Student: What surface does this antibody Fv cover on its target, NAD(P)H-quinone oxidoreductase subunit I (chloroplastic) from Bacillota?

Target: MNIVKIEFDRCKECHYCVKFCPKKILVNGEKINKQGYYTPIVTNMEECIACGTCARVCPEGAIEVMKDVLE

Starting design: VH: EVQLVESGGGLVQPGGSLRLSCAASGFTSDVSITNWVRQAPGKGLEWVGQIKSAGELSTTHYAESVKGRFTISRDDSKNSLYLQMNSLKTEDTAVYYCAREVVERGELVEYWGQGTTVTVSS VL: DIVMTQTPLSLSVTPGQPASISCKSSQSLLLPNGNTWLNWVLQKPGQSPQRLIYEVSKRASGVPDRFSGSGSGTDFTLKISRVEAEDVGVYYCMQDTDLVTFGQGTKLEIK

This is the structural model for those sequences.
């Protein structure tokens, strides 16, 4: 399965990952990190195609995409 | 020099087909959102569809008015996107633009081509 | 579909005077605790469109600071503090929250 990991306290709420996700599986979350920013969450991880879009557009380097992770 | 250049417009009869090209040069990112936008003579801008690209992967979305008739595709060897237009109607007559959005240095940047004209007429 | 409605549809302005254009969306563009993907696009006579403002109030590169955007939710405004001859054209608001929709356009002319 493909996995998107968001480093909660590094995000600064620009939401480019939400805008650019081709599957639209990233949305604004409701939790505030230590810097006072709302971070994104993944709604349907099973629909992730591991394109790496979210990681590449993140100015803070807060996102890691892992392809074909065995459970 | 970042550029987008549309081509392939022309005169076509109703029910016909036409393929437009959007040739890209100078882009350093392989992550982008490219929209096709059209403008009928004397009218405003109307969104046609988009392709979100990341490396080799992409997804497409279309305006309801063109869904099922228009298809966006890509050819990475030519650094180009295509708009295949089938079952053309007179209301499809317009100048067609491609517009591409990328993230550069943490900011959203948008580029537009010069447009290509499609005339659908008997 | 999110409908974008601009007012006025036409403006005639004396050079050096301010101009203001309103854009209203049929539903809120405010993401929960996030950005609003509201843009302003200018099409000068005989030219391709170009983006002036993104994310409500951010000026695109090379756009003079006499252009400013403001607003939230459903109500947005583009202001030009001192109109110059080069500002002639049609101004569109545009949202790209999910899909893309444009307002009808506002034609700005110099009087």
């Amino acid at each position: 399965m493909n996995i998107v990991k968001i480093e909660f306290d590094r995000c600064k709420e620009c939401h480019y990952c939400v805008k650019f996700c081709p599957k639209k599986i990233l949305v604004n979350g409701e939790k505030i990190n230590k810097q006072g920013y709302y971070t994104p969450i993944v709604t349907n991880m099973e629909e992730c195609i591991a394109c790496g879009t979210c990681a590449r557009v993140c100015p803070e380097g807060a996102i890691e995409v892992m392809k074909d992770v065995l459970e | 020099e970042v550029q987008l250049v549309e081509s392939g417009g022309g005169l076509v009869q109703p029910g016909g087909s036409l393929r437009l090209s959007c040739a890209a040069s100078g882009f350093t990112s392989d992550v982008s959102i490219t929209n096709w936008v059209r403008q009928a003579p004397g009218k405003g801008l109307e969104w046609v569809g988009q392709i979100k690209s990341a490396g080799e992967l992409s997804t497409t979305h279309y305006a309801e008015s063109v869904k099922g008739r228009f298809t966006i595709s890509r050819d990475d060897s030519k650094n180009s996107l295509y708009l295949q237009m089938n079952s053309l109607k007179t209301e499809d007559t317009a100048v067609y633009y491609c517009a591409r959005e990328v993230v550069e240095r943490g900011e959203l940047v948008e580029y537009w081509g010069q447009g290509t004209t499609v005339t659908v007429s008997s | 579909d999110i409908v974008m409605t601009q007012t006025p549809l036409s403006l005639s302005v004396t050079p050096g005077q301010p101009a203001s254009i309103s854009c209203k969306s049929s539903q809120s563009l405010l993401l929960p605790n996030g950005n609003t993907w509201l843009n302003w696009v200018l099409q000068k006579p005989g030219q391709s469109p170009q983006r002036l403002i993104y994310e409500v109030s951010k000026r695109a590169s090379g756009v003079p600071d006499r252009f400013s955007g403001s607003g939230s939710g459903t109500d947005f405004t583009l202001k030009i503090s001192r109109v110059e001859a080069e500002d002639v054209g049609v101004y569109y608001c545009m949202q790209d929250t999910d899909l893309v929709t444009f307002g009808q356009g506002t034609k700005l002319e110099i009087k």

Tutor: It covers a helical patch bearing Tyr16, Lys19 and Phe20, another bearing Thr53, Arg56 and Val57, and nearby loops. Binder residues are marked HC or LC, for heavy or light chain, and unmarked ones are the target's. Numbering is sequential along each chain. All structures and outcomes here come from a structural model, so they are plausible but unconfirmed by experiment.

Student: The first step is HC Val103→Tyr. What happens?

Tutor: This CDR-H3 valine rests against Tyr16, Phe20 and Val57. The mutation is predicted to impair binding. Tyrosine keeps only Tyr16, and the salt bridge from LC Asp98 to Lys24 disappears. The ring is probably too large for this hydrophobic spot. The starting design remains the reference, the best so far, on which each step builds.

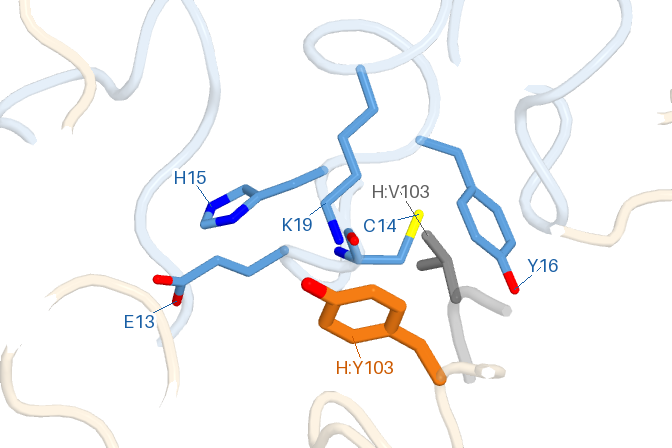
HC Val103→Tyr near Tyr16 and Lys19, with the old binder laid onto the new pose, the old side chain gray, the new orange and target residues blue. Dashes in these pictures mark polar contacts in a single prediction; only those that persist from model to model count as bonds in the text.

Student: What about HC Leu57→Tyr with HC Val103→Ile?

Tutor: The CDR-H2 leucine touches Ile49 and Cys51, and the valine touches Tyr16, Phe20 and Val57. The pair is predicted to be tolerated, without gain, so the reference stands. Both replacements keep those partners, and LC Asn33 gains contacts with Glu13 and His15. Isoleucine, branched and aliphatic like valine, seems to fit the same space.

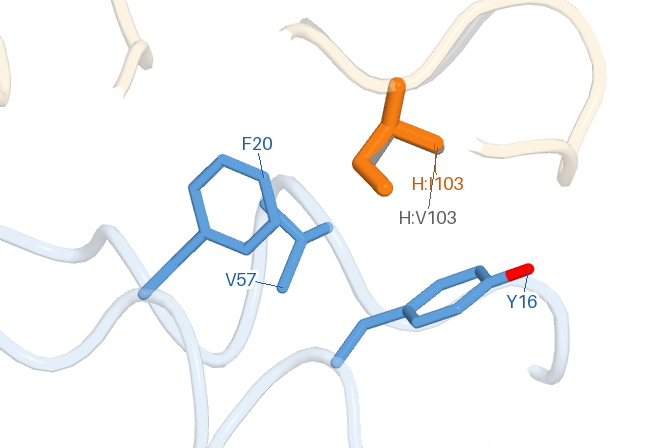
HC Val103→Ile beside Tyr16, Phe20 and Val57.

Student: And HC Ala54→Glu?

Tutor: The alanine, in CDR-H2, lies against Cys51 and Thr53. Glutamate is predicted to be harmful. The variant cannot be placed reliably on the target, but a long, charged side chain may be hard to accommodate where a methyl group sits.

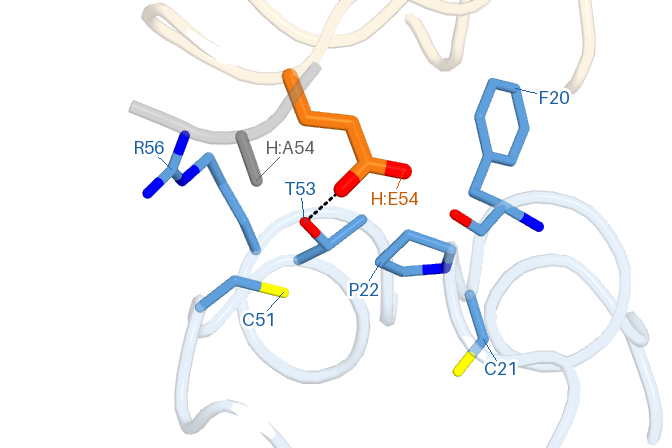
HC Ala54→Glu near Pro22, Cys51, Thr53 and Arg56.

Student: How does HC Ser53→Thr fare?

Tutor: This CDR-H2 serine has no lasting contact with the target. The mutation is predicted to improve binding and enters the reference. Threonine finds no steady partner either, while HC Ala54 loses target Thr53 and HC Thr59 loses Pro22. The contacts don't explain the gain; perhaps the branched side chain steadies the loop.

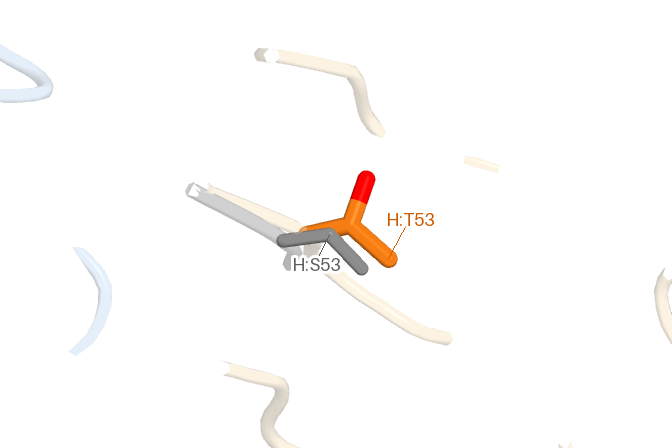
HC Ser53→Thr, with no target residue close enough to draw.

Student: Suppose HC Gly55→Tyr comes with LC Asp96→Thr?

Tutor: The CDR-H2 glycine grazes Arg56, and the CDR-L3 aspartate forms a salt bridge with Lys19. Together the mutations are predicted to diminish binding. Tyrosine reaches Cys51 and Gly52, but threonine offers Lys19 only a hydrogen bond. The lost charge pairing or glycine's lost flexibility could be responsible, and this step cannot separate them.

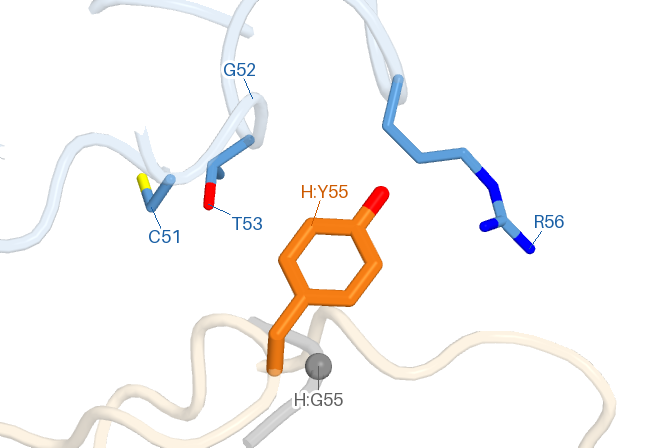
HC Gly55→Tyr beside Cys51, Gly52, Thr53 and Arg56.

Student: What does HC Leu108→Val do?

Tutor: This CDR-H3 leucine spans Tyr16, Lys19 and Phe20, and its backbone hydrogen-bonds to Tyr16. Shortening it is predicted to be damaging. Valine retains only the packing against Tyr16, which suggests that leucine's reach is needed to cover the helix.

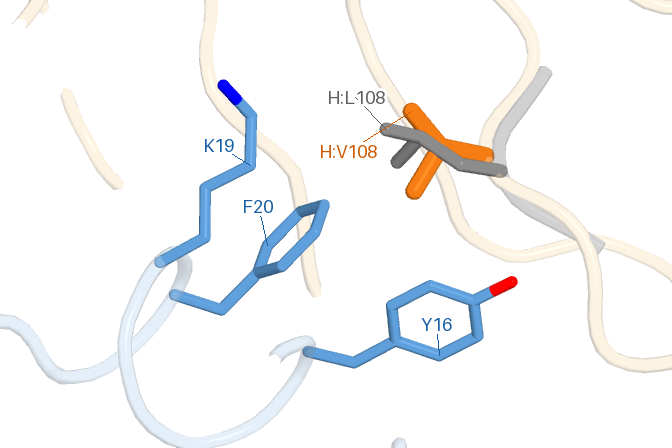
HC Leu108→Val with Tyr16, Lys19 and Phe20.

Student: And HC Glu101→Arg together with HC Val103→Ile?

Tutor: In CDR-H3, the glutamate pairs with the charge of Lys19, while the valine meets Tyr16, Phe20 and Val57. This step is predicted to impair binding severely, and no dependable pose emerges. Repulsion between arginine and Lys19 is the likelier cause, since the isoleucine is tolerated in an earlier pair, though neither mutation is tested alone.

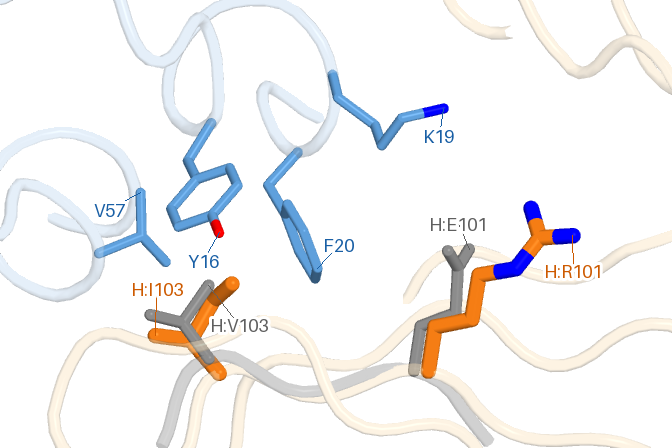
HC Glu101→Arg and HC Val103→Ile near Tyr16, Lys19, Phe20 and Val57.

Student: What about HC Leu57→Tyr with LC Pro32→Lys?

Tutor: The leucine sits against Ile49 and Cys51; the CDR-L1 proline has no consistent partner in the reference. The combination is predicted to boost binding, and both mutations are carried forward. Tyrosine keeps the leucine's contacts, while lysine makes a salt bridge with Glu30 and a backbone hydrogen bond to Asn28. The new charge pair may help, but neither mutation can take sole credit.

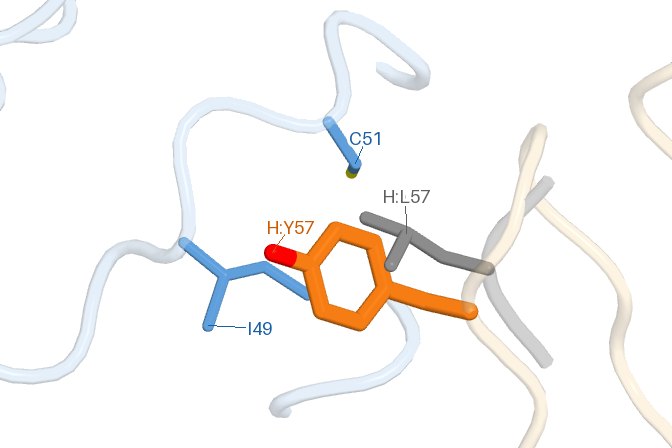
HC Leu57→Tyr beside Ile49 and Cys51.

Student: Does HC Ser32→Pro change anything?

Tutor: The serine, in CDR-H1, only brushes Phe20. Proline is predicted to be harmless but no better, so it is left out. It makes no steady contact, and HC Val31 loses Phe20. This side chain seems to contribute little directly.

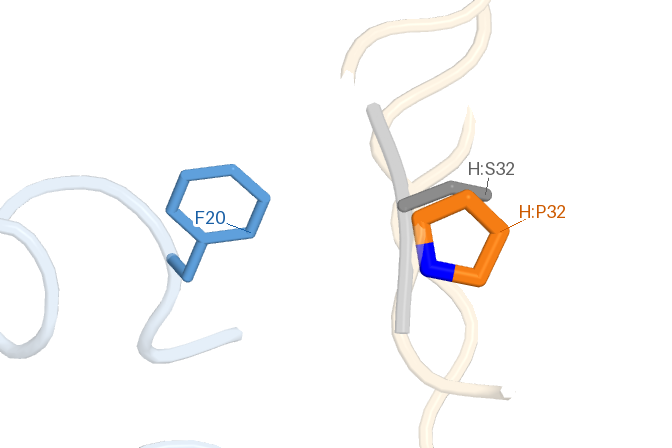
HC Ser32→Pro near Phe20.

Student: What follows from LC Asp96→Arg?

Tutor: The aspartate is one of the two acidic partners of Lys19. Reversing its charge is predicted to be very harmful. The bound arrangement becomes too uncertain to read contacts from, but arginine probably replaces attraction to the lysine with repulsion and crowding.

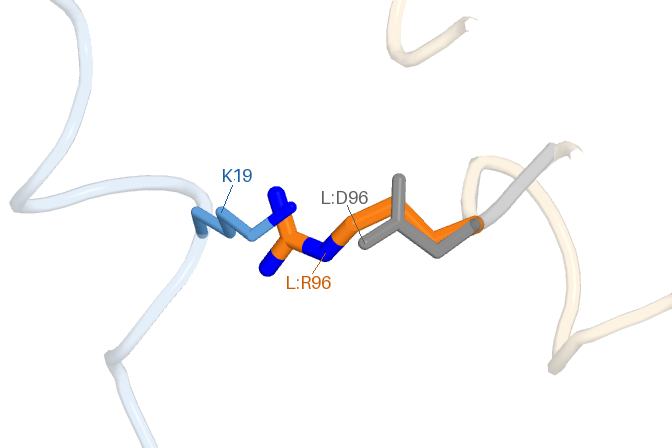
LC Asp96→Arg beside Lys19, with the variant laid onto the earlier design's pose.

Student: And HC Ile33→Pro?

Tutor: This CDR-H1 isoleucine leans on Lys19 and Phe20. The mutation is predicted to diminish binding sharply. Proline touches only Phe20, and a regained salt bridge between LC Asp98 and Lys24 does not compensate. Proline likely covers the helix less well and may also distort the binder's backbone.

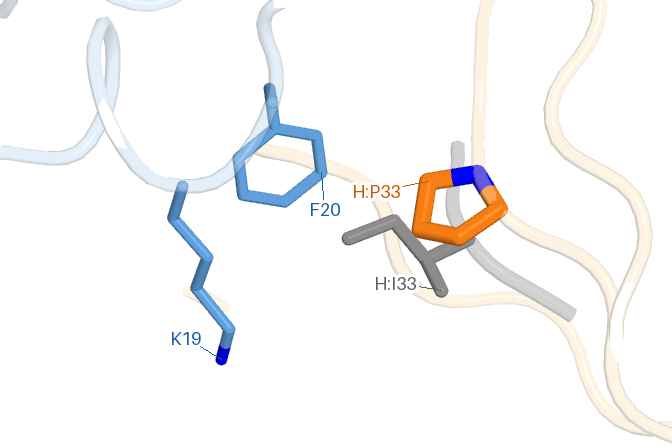
HC Ile33→Pro with Lys19 and Phe20.

Student: What if HC Thr53→Ser and HC Tyr57→Leu restore the original heavy chain?

Tutor: The threonine has no regular partner, and the tyrosine contacts Ile49 and Cys51. Reverting both is predicted to be highly damaging. Serine also lacks a partner, and leucine holds only Ile49. At least one of the replaced residues apparently matters even with LC Lys32 present, so both stay.

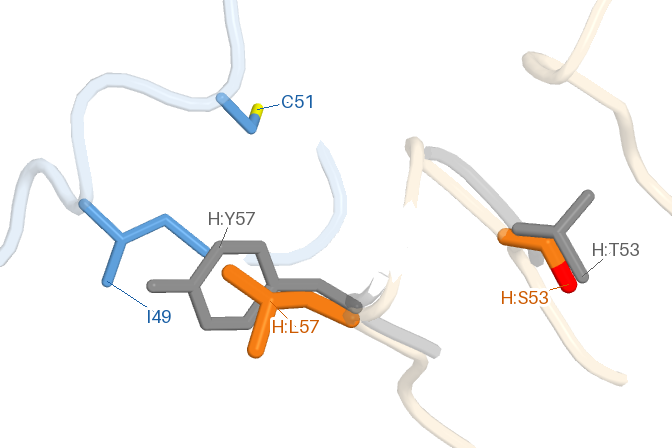
HC Thr53→Ser and HC Tyr57→Leu, shown with Ile49 and Cys51.

Student: How about LC Asn35→Leu?

Tutor: The CDR-L1 asparagine hydrogen-bonds to the backbone of Cys14 and touches His15. Leucine is predicted to be advantageous and joins the reference. It gives up that bond but nestles against His15, Val18 and Asn28, while HC Leu108 recovers a backbone hydrogen bond to Tyr16. Broader nonpolar contact, notably with Val18, plausibly outweighs the lost polar one.

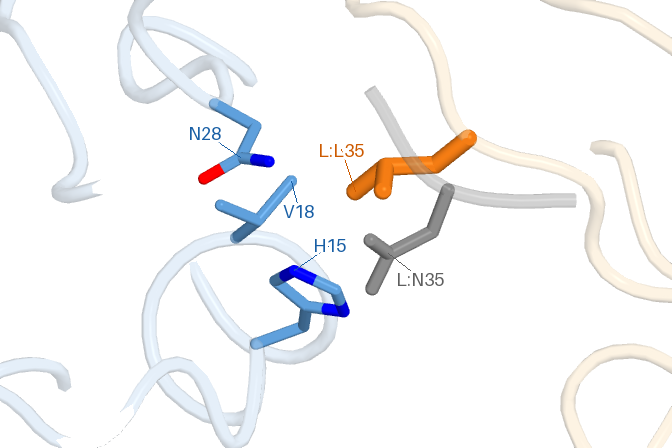
LC Asn35→Leu beside His15, Val18 and Asn28, with the old binder laid onto the new pose.

Student: What does LC Leu31→Glu bring?

Tutor: This CDR-L1 leucine has no stable hold on the target. The swap is predicted to leave binding about the same, and the reference is unchanged. Glutamate finds no partner either, though some packing shifts elsewhere. The position probably lies too far from the target for its charge to matter.

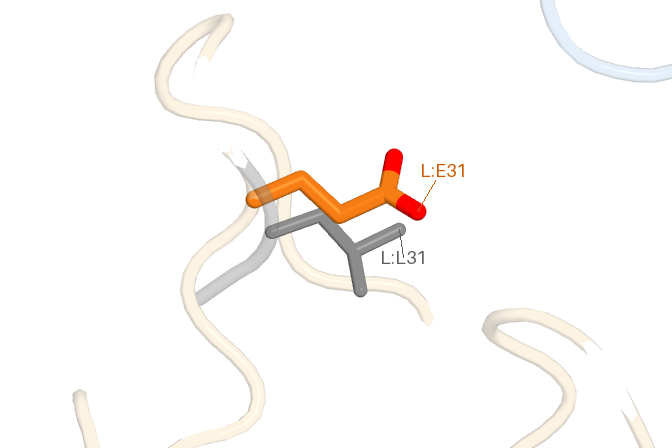
LC Leu31→Glu, with no target residue near enough to show.

Student: And HC Glu107→Phe?

Tutor: The glutamate, in CDR-H3, just skims Tyr16. Phenylalanine is predicted to be tolerated without benefit and is not kept. Its contact with Tyr16 is equally marginal, so the side chain may point away from the interface.

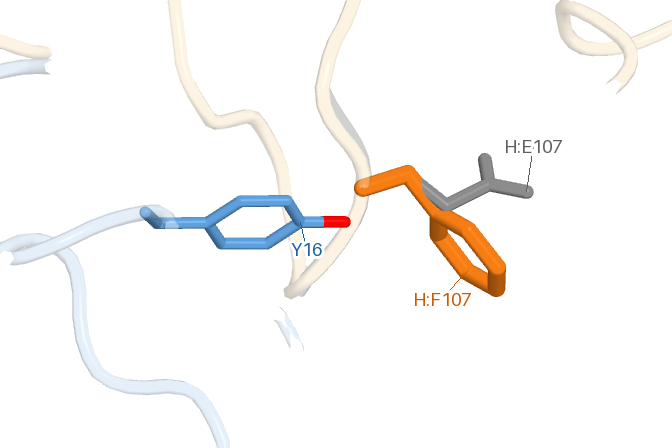
HC Glu107→Phe near Tyr16.

Student: What happens with LC Asn33→Gln?

Tutor: In the reference, this CDR-L1 asparagine rests on Val27. Lengthening it is predicted to be harmless, with no clear gain, so asparagine stays. Glutamine instead reaches Asn28, Gly29, Glu30 and Tyr38, while LC Leu35 loses Val18. The gains and losses may simply cancel.

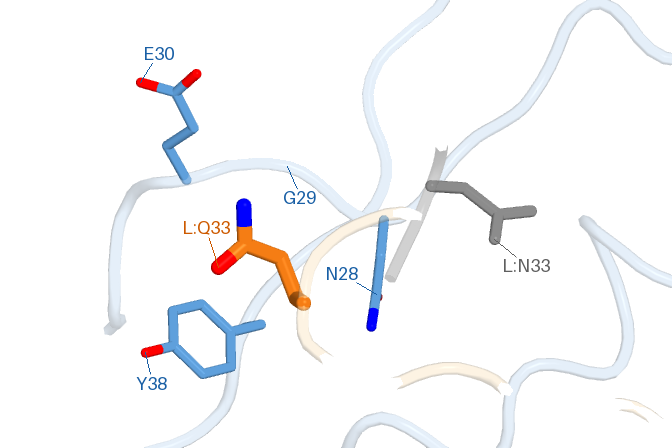
LC Asn33→Gln beside Asn28, Gly29, Glu30 and Tyr38, with the old binder laid onto the new pose.

Student: Which design comes out best overall?

Tutor: The one carrying HC Ser53→Thr, HC Leu57→Tyr, LC Pro32→Lys and LC Asn35→Leu. Together they are predicted to improve binding greatly over the start, and the interface is modelled with confidence.

Final design: VH: EVQLVESGGGLVQPGGSLRLSCAASGFTSDVSITNWVRQAPGKGLEWVGQIKTAGEYSTTHYAESVKGRFTISRDDSKNSLYLQMNSLKTEDTAVYYCAREVVERGELVEYWGQGTTVTVSS VL: DIVMTQTPLSLSVTPGQPASISCKSSQSLLLKNGLTWLNWVLQKPGQSPQRLIYEVSKRASGVPDRFSGSGSGTDFTLKISRVEAEDVGVYYCMQDTDLVTFGQGTKLEIK

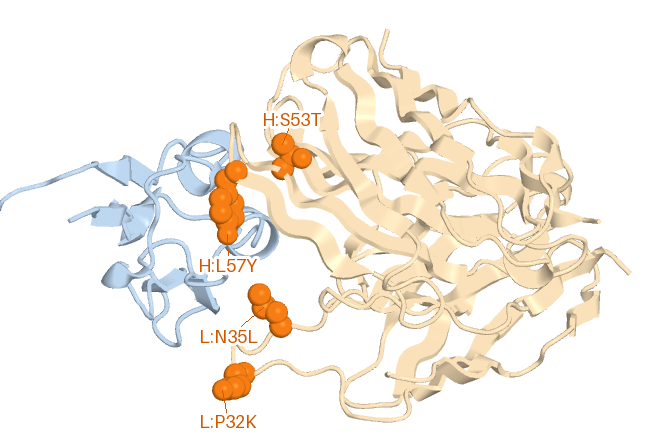
The whole final complex, with the target pale blue, the binder pale orange and side chains that differ from the start as orange spheres.

Student: So what does this target want from a binder?

Tutor: The predictions favor acidic partners for Lys19, at HC Glu101 and LC Asp96, within a hydrophobic surround of HC Ile33, HC Leu108 and LC Trp37. They favor a compact aliphatic residue like HC Val103 against Tyr16, Phe20 and Val57, and nonpolar LC Leu35 near Val18. Salt bridges from HC Asp30 to Arg56 and LC Asp98 to Lys24 also feature, though no step tests them.

HC Thr53, HC Tyr57 and LC Lys32 are favored for less certain reasons. The tyrosine ends up against Pro22 and Ile49, but the other two show no steady contact in the final complex.

The predictions argue against positive charge facing Lys19, a bulky ring replacing HC Val103, a shorter side chain replacing HC Leu108, glutamate replacing HC Ala54, and proline replacing HC Ile33.